Design review: a minibinder for ribosome-binding factor A

The binder covers a surface of ribosome-binding factor A, from an unclassified Acidobacteriota bacterium, made up of a helix, the neighboring strands and loops, and a stretch near the C-terminus. All structures and binding changes described here are computational predictions, not experimental observations.

Target sequence: MGRTGMKKHDKTAHRIADQIRFLISMKLLRSVKDPRLGFITITHVELNADFRVATVYYTKLGDAGTREETAELLEELKGALRKEVGQHLSLRYVPELRFAYDEMLEMSYGQPSPEE

Starting binder, 93 residues in three helices: SEAIRAAIAEVKKKIKKLEKVLKRVKKAIKKTKSPKKRALYEQLYEYLKELLELHRELLKAVEAKDREAGVFIEMRIVDLKHKIRKLYKKIAQ

Computed backbone of the complex, before any changes:
Amino acid sequence: MGRTGMKKHDKTAHRIADQIRFLISMKLLRSVKDPRLGFITITHVELNADFRVATVYYTKLGDAGTREETAELLEELKGALRKEVGQHLSLRYVPELRFAYDEMLEMSYGQPSPEE
Amino acid sequence: SEAIRAAIAEVKKKIKKLEKVLKRVKKAIKKTKSPKKRALYEQLYEYLKELLELHRELLKAVEAKDREAGVFIEMRIVDLKHKIRKLYKKIAQ
């Protein structure tokens, strides 16, 4: 009955994920002048168990009908954003970045009344 | 532009929704008999008031086309929503 499962490391993962969120948010805000960026907000980052992949969740105000354009921009910026993470964090491996629109945050925000 | 107009409309819609939610939570505070649950609803009410104020500030930033202010306000909104989600979980228990 050995311990063959993954070690508990969620506190470390949260700390690194928060750092990635901040670095990407600031890089987008201060260094990217593409008007397609608009009012994008990085809502959270999820690291996989081995820290090789970081999924970057985002929303954007007024994104009705423009999600594809924003996704394309983030893919174009992926290399520069990954480089920013690697330059400012002392990680053994710089994670690959994936971008996903944060559908769950929007749903949570609009929850029905506590009464029903 | 069209994107700015859509963003303004979206924020205005969220403000109206928050005003309705605040009214419902205020009624729940008055109806709740448990002091423990009432305290949680009161904390929720205070967070929702702060969230509403942040959306009003966000509206001003979007109308002014102030992307930097808008992004920082949105980050604060996201963090507050996280606190609100945790509080809803406590209330449901």
């Amino acid at each position: 009955m050995g311990r063959t499962g993954m070690k508990k490391h969620d506190k470390t993962a949260h700390r690194i994920a928060d750092q990635i969120r901040f670095l990407i948010s600031m890089k987008l805000l201060r260094s990217v002048k593409d008007p397609r960026l608009g009012f994008i907000t990085i809502t959270h980052v999820e690291l996989n168990a081995d820290f090789r992949v970081a999924t970057v969740y985002y929303t954007k105000l007024g994104d009705a009908g423009t999600r594809e354009e924003t996704a394309e921009l983030l893919e174009e910026l992926k290399g520069a954003l990954r480089k920013e993470v690697g330059q400012h964090l002392s990680l053994r491996y710089v994670p690959e970045l994936r971008f996903a629109y944060d559908e769950m945050l929007e749903m949570s925000y609009g929850q029905p009344s506590p009464e029903e | 532009s069209e994107a700015i107009r859509a963003a303004i409309a979206e924020v205005k819609k969220k403000i109206k929704k928050l005003e309705k939610v605040l009214k419902r939570v205020k009624k729940a505070i008055k109806k709740t008999k448990s002091p423990k649950k009432r305290a949680l609803y009161e904390q929720l009410y205070e967070y929702l008031k702060e969230l509403l104020e942040l959306h009003r500030e966000l509206l001003k930033a979007v109308e002014a086309k102030d992307r930097e202010a808008g992004v920082f306000i949105e980050m604060r909104i996201v963090d507050l929503k996280h606190k609100i989600r945790k509080l809803y979980k406590k209330i449901a228990q």

At the start, binder helix 3 runs across the target's helix (R21 to L29) and strand (T41, T43) toward L105 and Y109. Binder helix 1 meets the target's L61 loop and C-terminal stretch. Each design is made from, and compared with, the best one so far, called the template. All mutations are in the binder.

1. G70R is predicted to strengthen binding greatly. Glycine in helix 3 only grazes target F39, whereas arginine lies against it, probably covering an aromatic surface that was left exposed. Binder A7 also gains contact with F39 as V62 loses it. This design becomes the template.

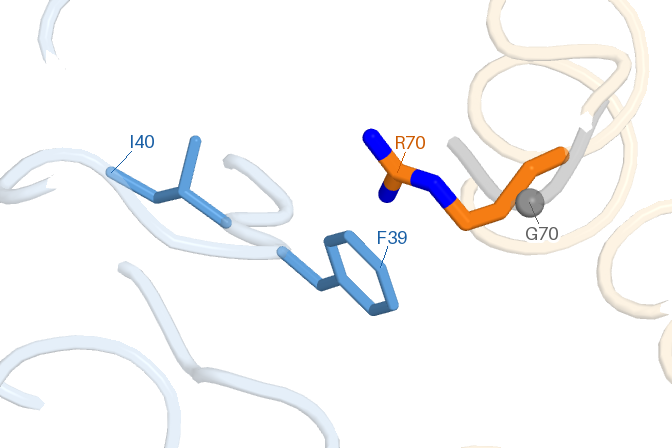
G70R beside target F39 and I40, with the old side chain gray, the new one orange and target residues blue. Here and below, any dashes link polar atoms that lie close in one sampled model; a bond that most other predictions lack is treated as absent in the text.

2. With V21M, predicted binding is about the same. This helix 1 position exchanges a glancing contact with target P112 for packing against Y109, a ring the binder already contacts, which may be why it adds little. The mutation is not kept.

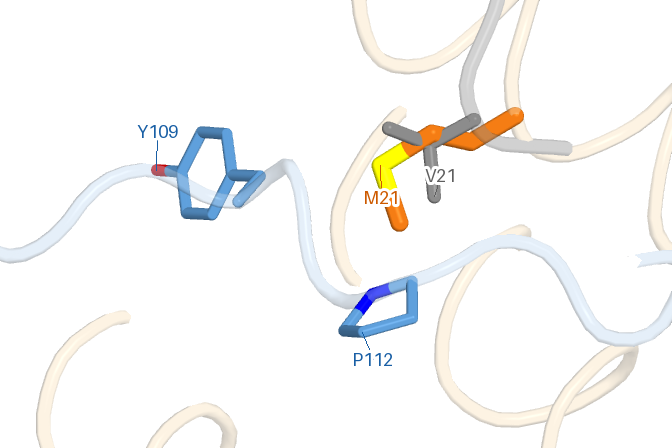
V21M with target Y109 and P112.

3. V21E, R67V and M75E together rank far lower, and the binder can no longer be placed reliably on the target. In the template, R67 hydrogen-bonds to the backbone of target L28, L29 and V32, while M75 rests against R21 and S25. A valine side chain cannot make those bonds, and glutamate is costly to bury, but no single mutation can be blamed.

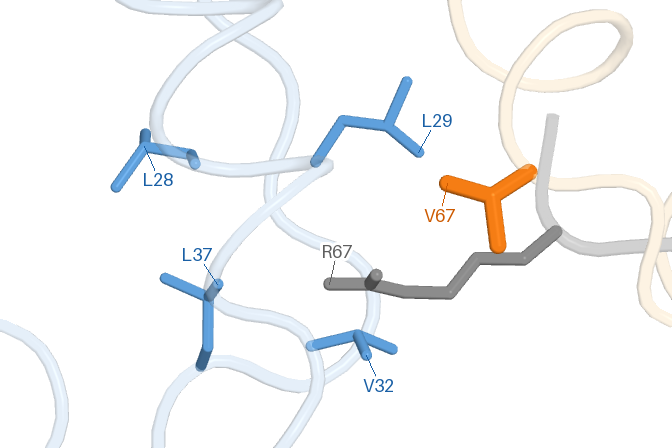
R67V near target L28, L29, V32 and L37.

4. A7Y makes predicted binding much weaker. Tyrosine keeps alanine's contacts with target F39 and L61 and adds G62, but binder E10 and V11 lose L61, and E10 loses its hydrogen bond to G62. The bulky ring seems to wedge helix 1 away from the loop, and alanine stays.

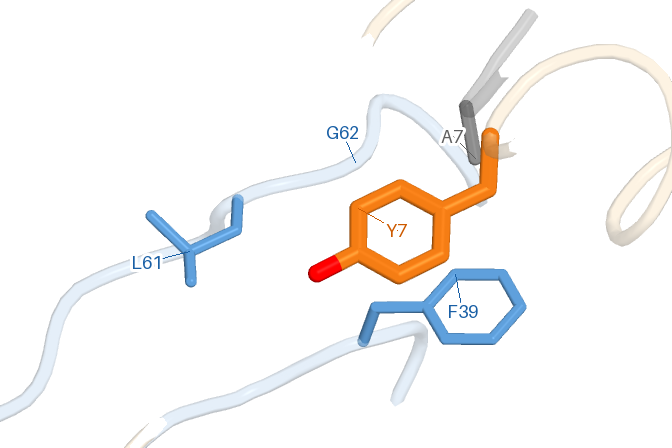
A7Y with target F39, L61 and G62.

5. The design with M75Q, H82S and Y88R, all in helix 3, ranks far lower. Q75 hydrogen-bonds to target S25 but gives up methionine's packing there and on R21. S82 has no lasting contact, and R88 only skims the tail that tyrosine lay against. Binder R67 also loses backbone bonds, and F72 leaves target M26. The new polar contacts apparently do not repay these losses.

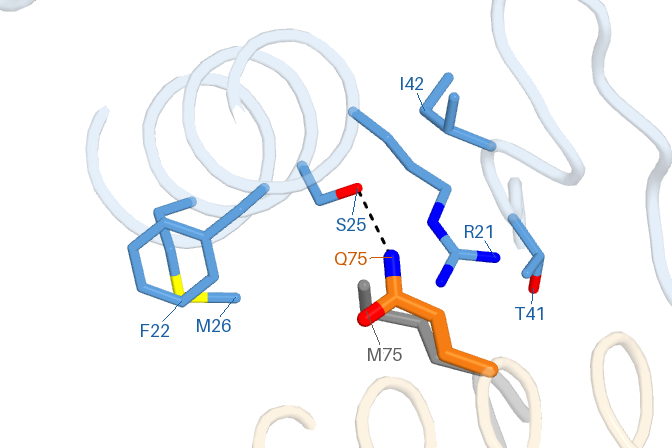
M75Q among target R21, S25, M26 and T41.

6. E10Q, F72V and R85Q are predicted to weaken binding. Q10 keeps glutamate's contacts with target L61 and G62, and position 85 shifts from target M104 to S108. V72 no longer reaches target M26. Losing that aromatic-methionine pairing is a plausible cause, though this design does not isolate it.

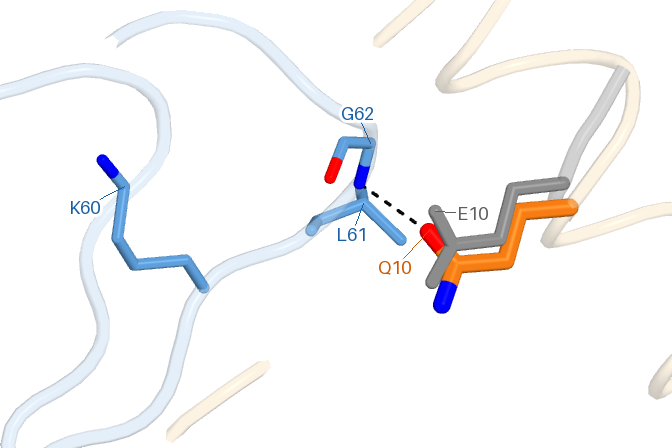
E10Q beside target K60, L61 and G62.

7. Predicted binding is weaker with E68K, E74R and R85Y. K68 still touches target L29, R74 still hydrogen-bonds to T41, and position 85 moves from M104 to M107. Apart from a lost bond between binder M75 and target R21, the contacts explain little. The charge reversals may be unfavorable near the target's basic residues.

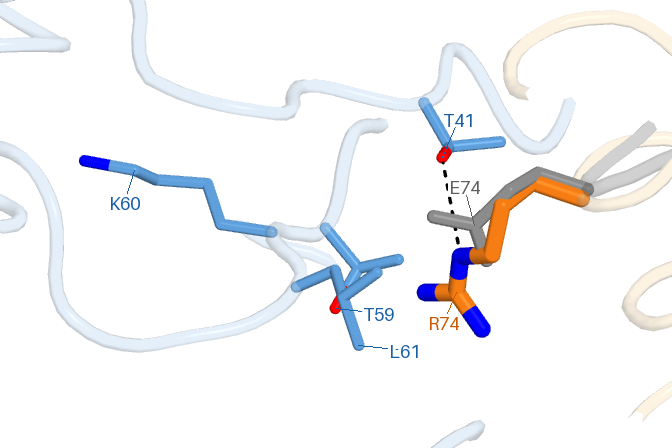
E74R with target T41, T59, K60 and L61.

8. E10D, V21A and Y88F leave the ranking essentially unchanged. D10 loses target L61 but keeps the bond to the G62 backbone, A21 remains peripheral, and F88 still meets P112 without the hydroxyl. These conservative changes appear tolerated, but the template stays as it is.

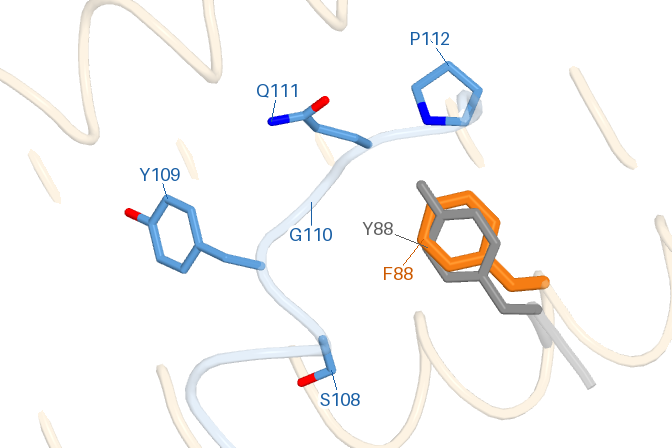
Y88F along target S108 to P112.

9. F72I alone ranks lower. Isoleucine fails to hold the contact with target M26, and binder Y88 also loses Q111. As with valine in design 6, a shorter, branched hydrophobic residue seems to lack the reach and flat face of phenylalanine, which is retained.

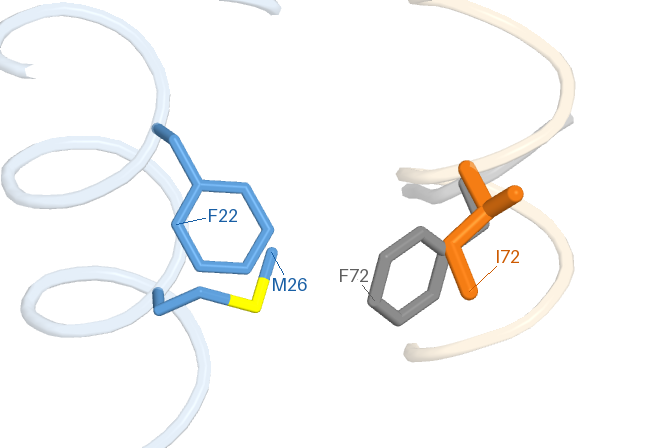
F72I opposite target F22 and M26.

10. R67V, K81Y and H82R are predicted to weaken binding sharply. V67 still touches target L29 but loses arginine's hydrogen bonds to the backbone at the end of that helix. Y81 keeps target L105 and Y109, although binder L18 loses Y109, and R82 gains a hydrogen bond to H44. The lost backbone bonds are a likely cause, consistent with design 3, but R67V is not tested alone.

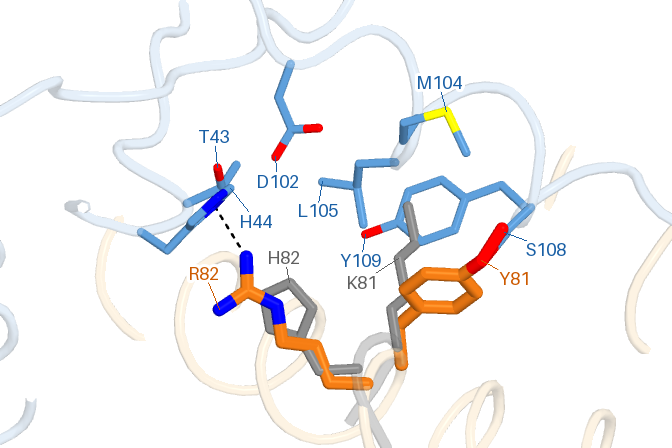
K81Y and H82R with target T43, H44, L105 and Y109.

11. With E10D, K17P and E74K, predicted binding is much weaker. D10 keeps its bond to target G62, but K74 loses glutamate's hydrogen bond to T41. P17 gives up only a faint contact with Y109, yet proline probably distorts helix 1. Since design 8 tolerates E10D, the other two mutations are the likelier causes.

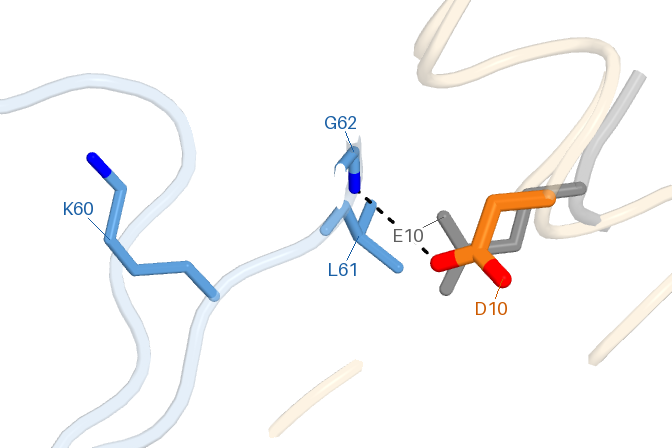
E10D next to target K60, L61 and G62.

12. R24T ranks level with the template and is not kept. Threonine loses arginine's contact with target P112, and binder L18 loses Y109, suggesting that this end of helix 1 contributes little.

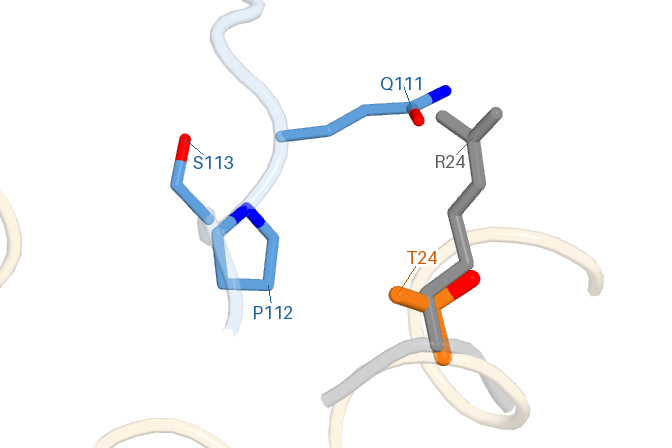
R24T near target Q111, P112 and S113.

13. R70K, K81H and R85Q rank far lower, with no dependable model of the complex. All three replace long, basic side chains of helix 3: R70 on target F39, K81 on L105 and Y109, and R85 on M104. Reduced reach or charge may be responsible, but the effects cannot be separated.

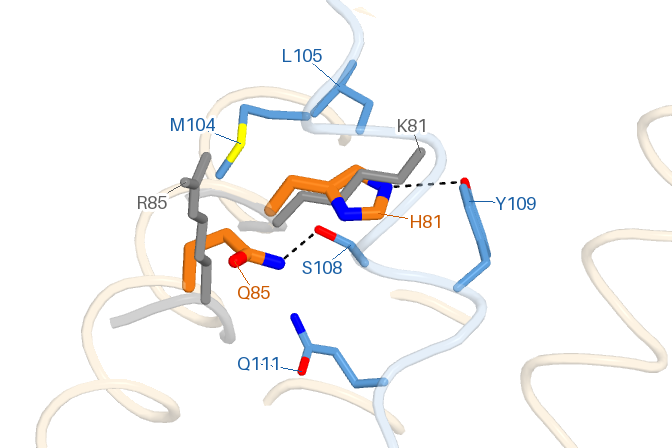
K81H and R85Q with target M104, L105, S108 and Y109.

14. Predicted binding is stronger with A6S, L18A and H82R. Serine's hydroxyl suits the target's polar loop, where position 6 now hydrogen-bonds to the D63 backbone. R82 lies against target H44 and bonds to it, where histidine only brushed the strand, while A18 largely lets go of Y109. The new hydrogen bonds may explain the gain, though H82R does not rescue design 10. All three mutations enter the template.

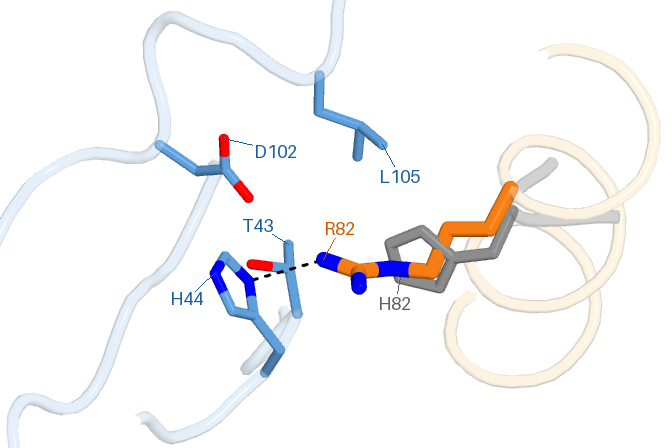
H82R among target T43, H44, D102 and L105.

15. V71L, V78A and Y88F are predicted to strengthen binding. Valine at 71 hardly reaches the target, whereas the longer leucine settles against S25, L29 and T41, between helix and strand. A78 keeps target T43 but loses L105, and F88 keeps Y109 without tyrosine's bond to its backbone. Better filling at 71 is the likeliest explanation, though it is not isolated. All three are carried forward.

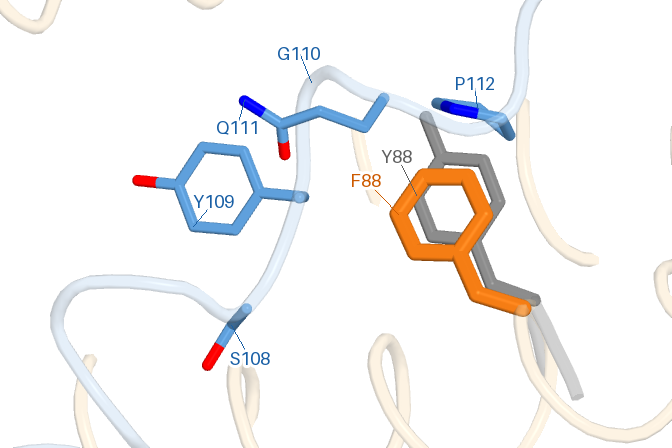
Y88F beside target S108, Y109 and G110.

16. E10D on its own makes no appreciable difference to predicted binding. The shorter aspartate loses target L61 but keeps the hydrogen bond to the G62 backbone, so this position's packing appears dispensable. The template keeps E10.

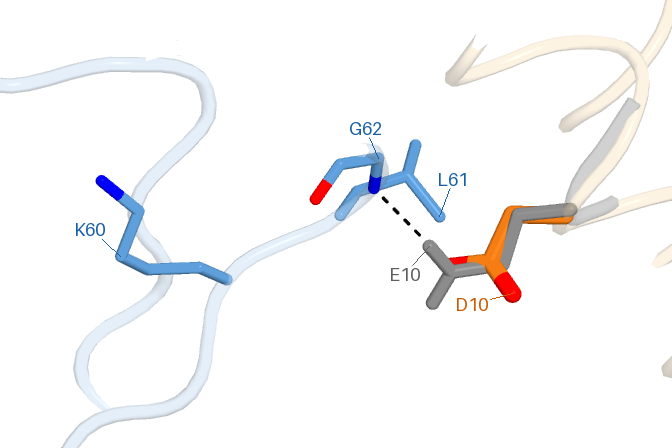
E10D with target K60, L61 and G62.

Design 15 is the best overall. It carries A6S, L18A, G70R, V71L, V78A, H82R and Y88F, ranks far higher than the start, and has a confidently predicted interface.

Final sequence: SEAIRSAIAEVKKKIKKAEKVLKRVKKAIKKTKSPKKRALYEQLYEYLKELLELHRELLKAVEAKDREARLFIEMRIADLKRKIRKLFKKIAQ

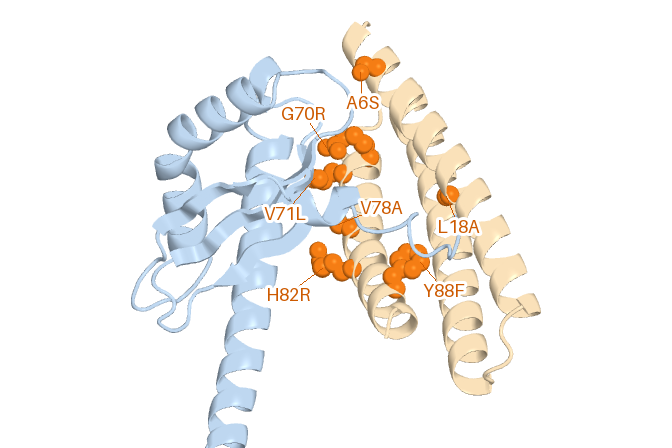
The final complex, with the target pale blue, the binder pale orange and side chains that differ from the start as orange spheres.

The predictions favor a binder whose helix 3 carries most of the interface. The clearest evidence is for arginine at 70, over target F39, and phenylalanine at 72, against M26. Combined mutations also support hydrophobic leucine at 71 and methionine at 75 along the target's helix, and hydrogen-bonding side chains around them: R67 to the backbone at target L29, E74 to T41, and R82 to the strand at T43 and H44. Binder D79 forms a salt bridge with target R21 but is never varied. Long side chains at 81 and 85 and an aromatic ring at 88 cover target M104, L105 and Y109.

On helix 1, the predictions favor a small residue at 7 and polar residues at 6 and 10 that can bond to the backbone of the target's G62 and D63 loop, while positions 21 and 24 appear more tolerant. They disfavor bulk at 7 and short, branched residues at 72. Less certainly, they also argue against valine at 67, positive charge at 74, polar residues at 75 and proline within helix 1.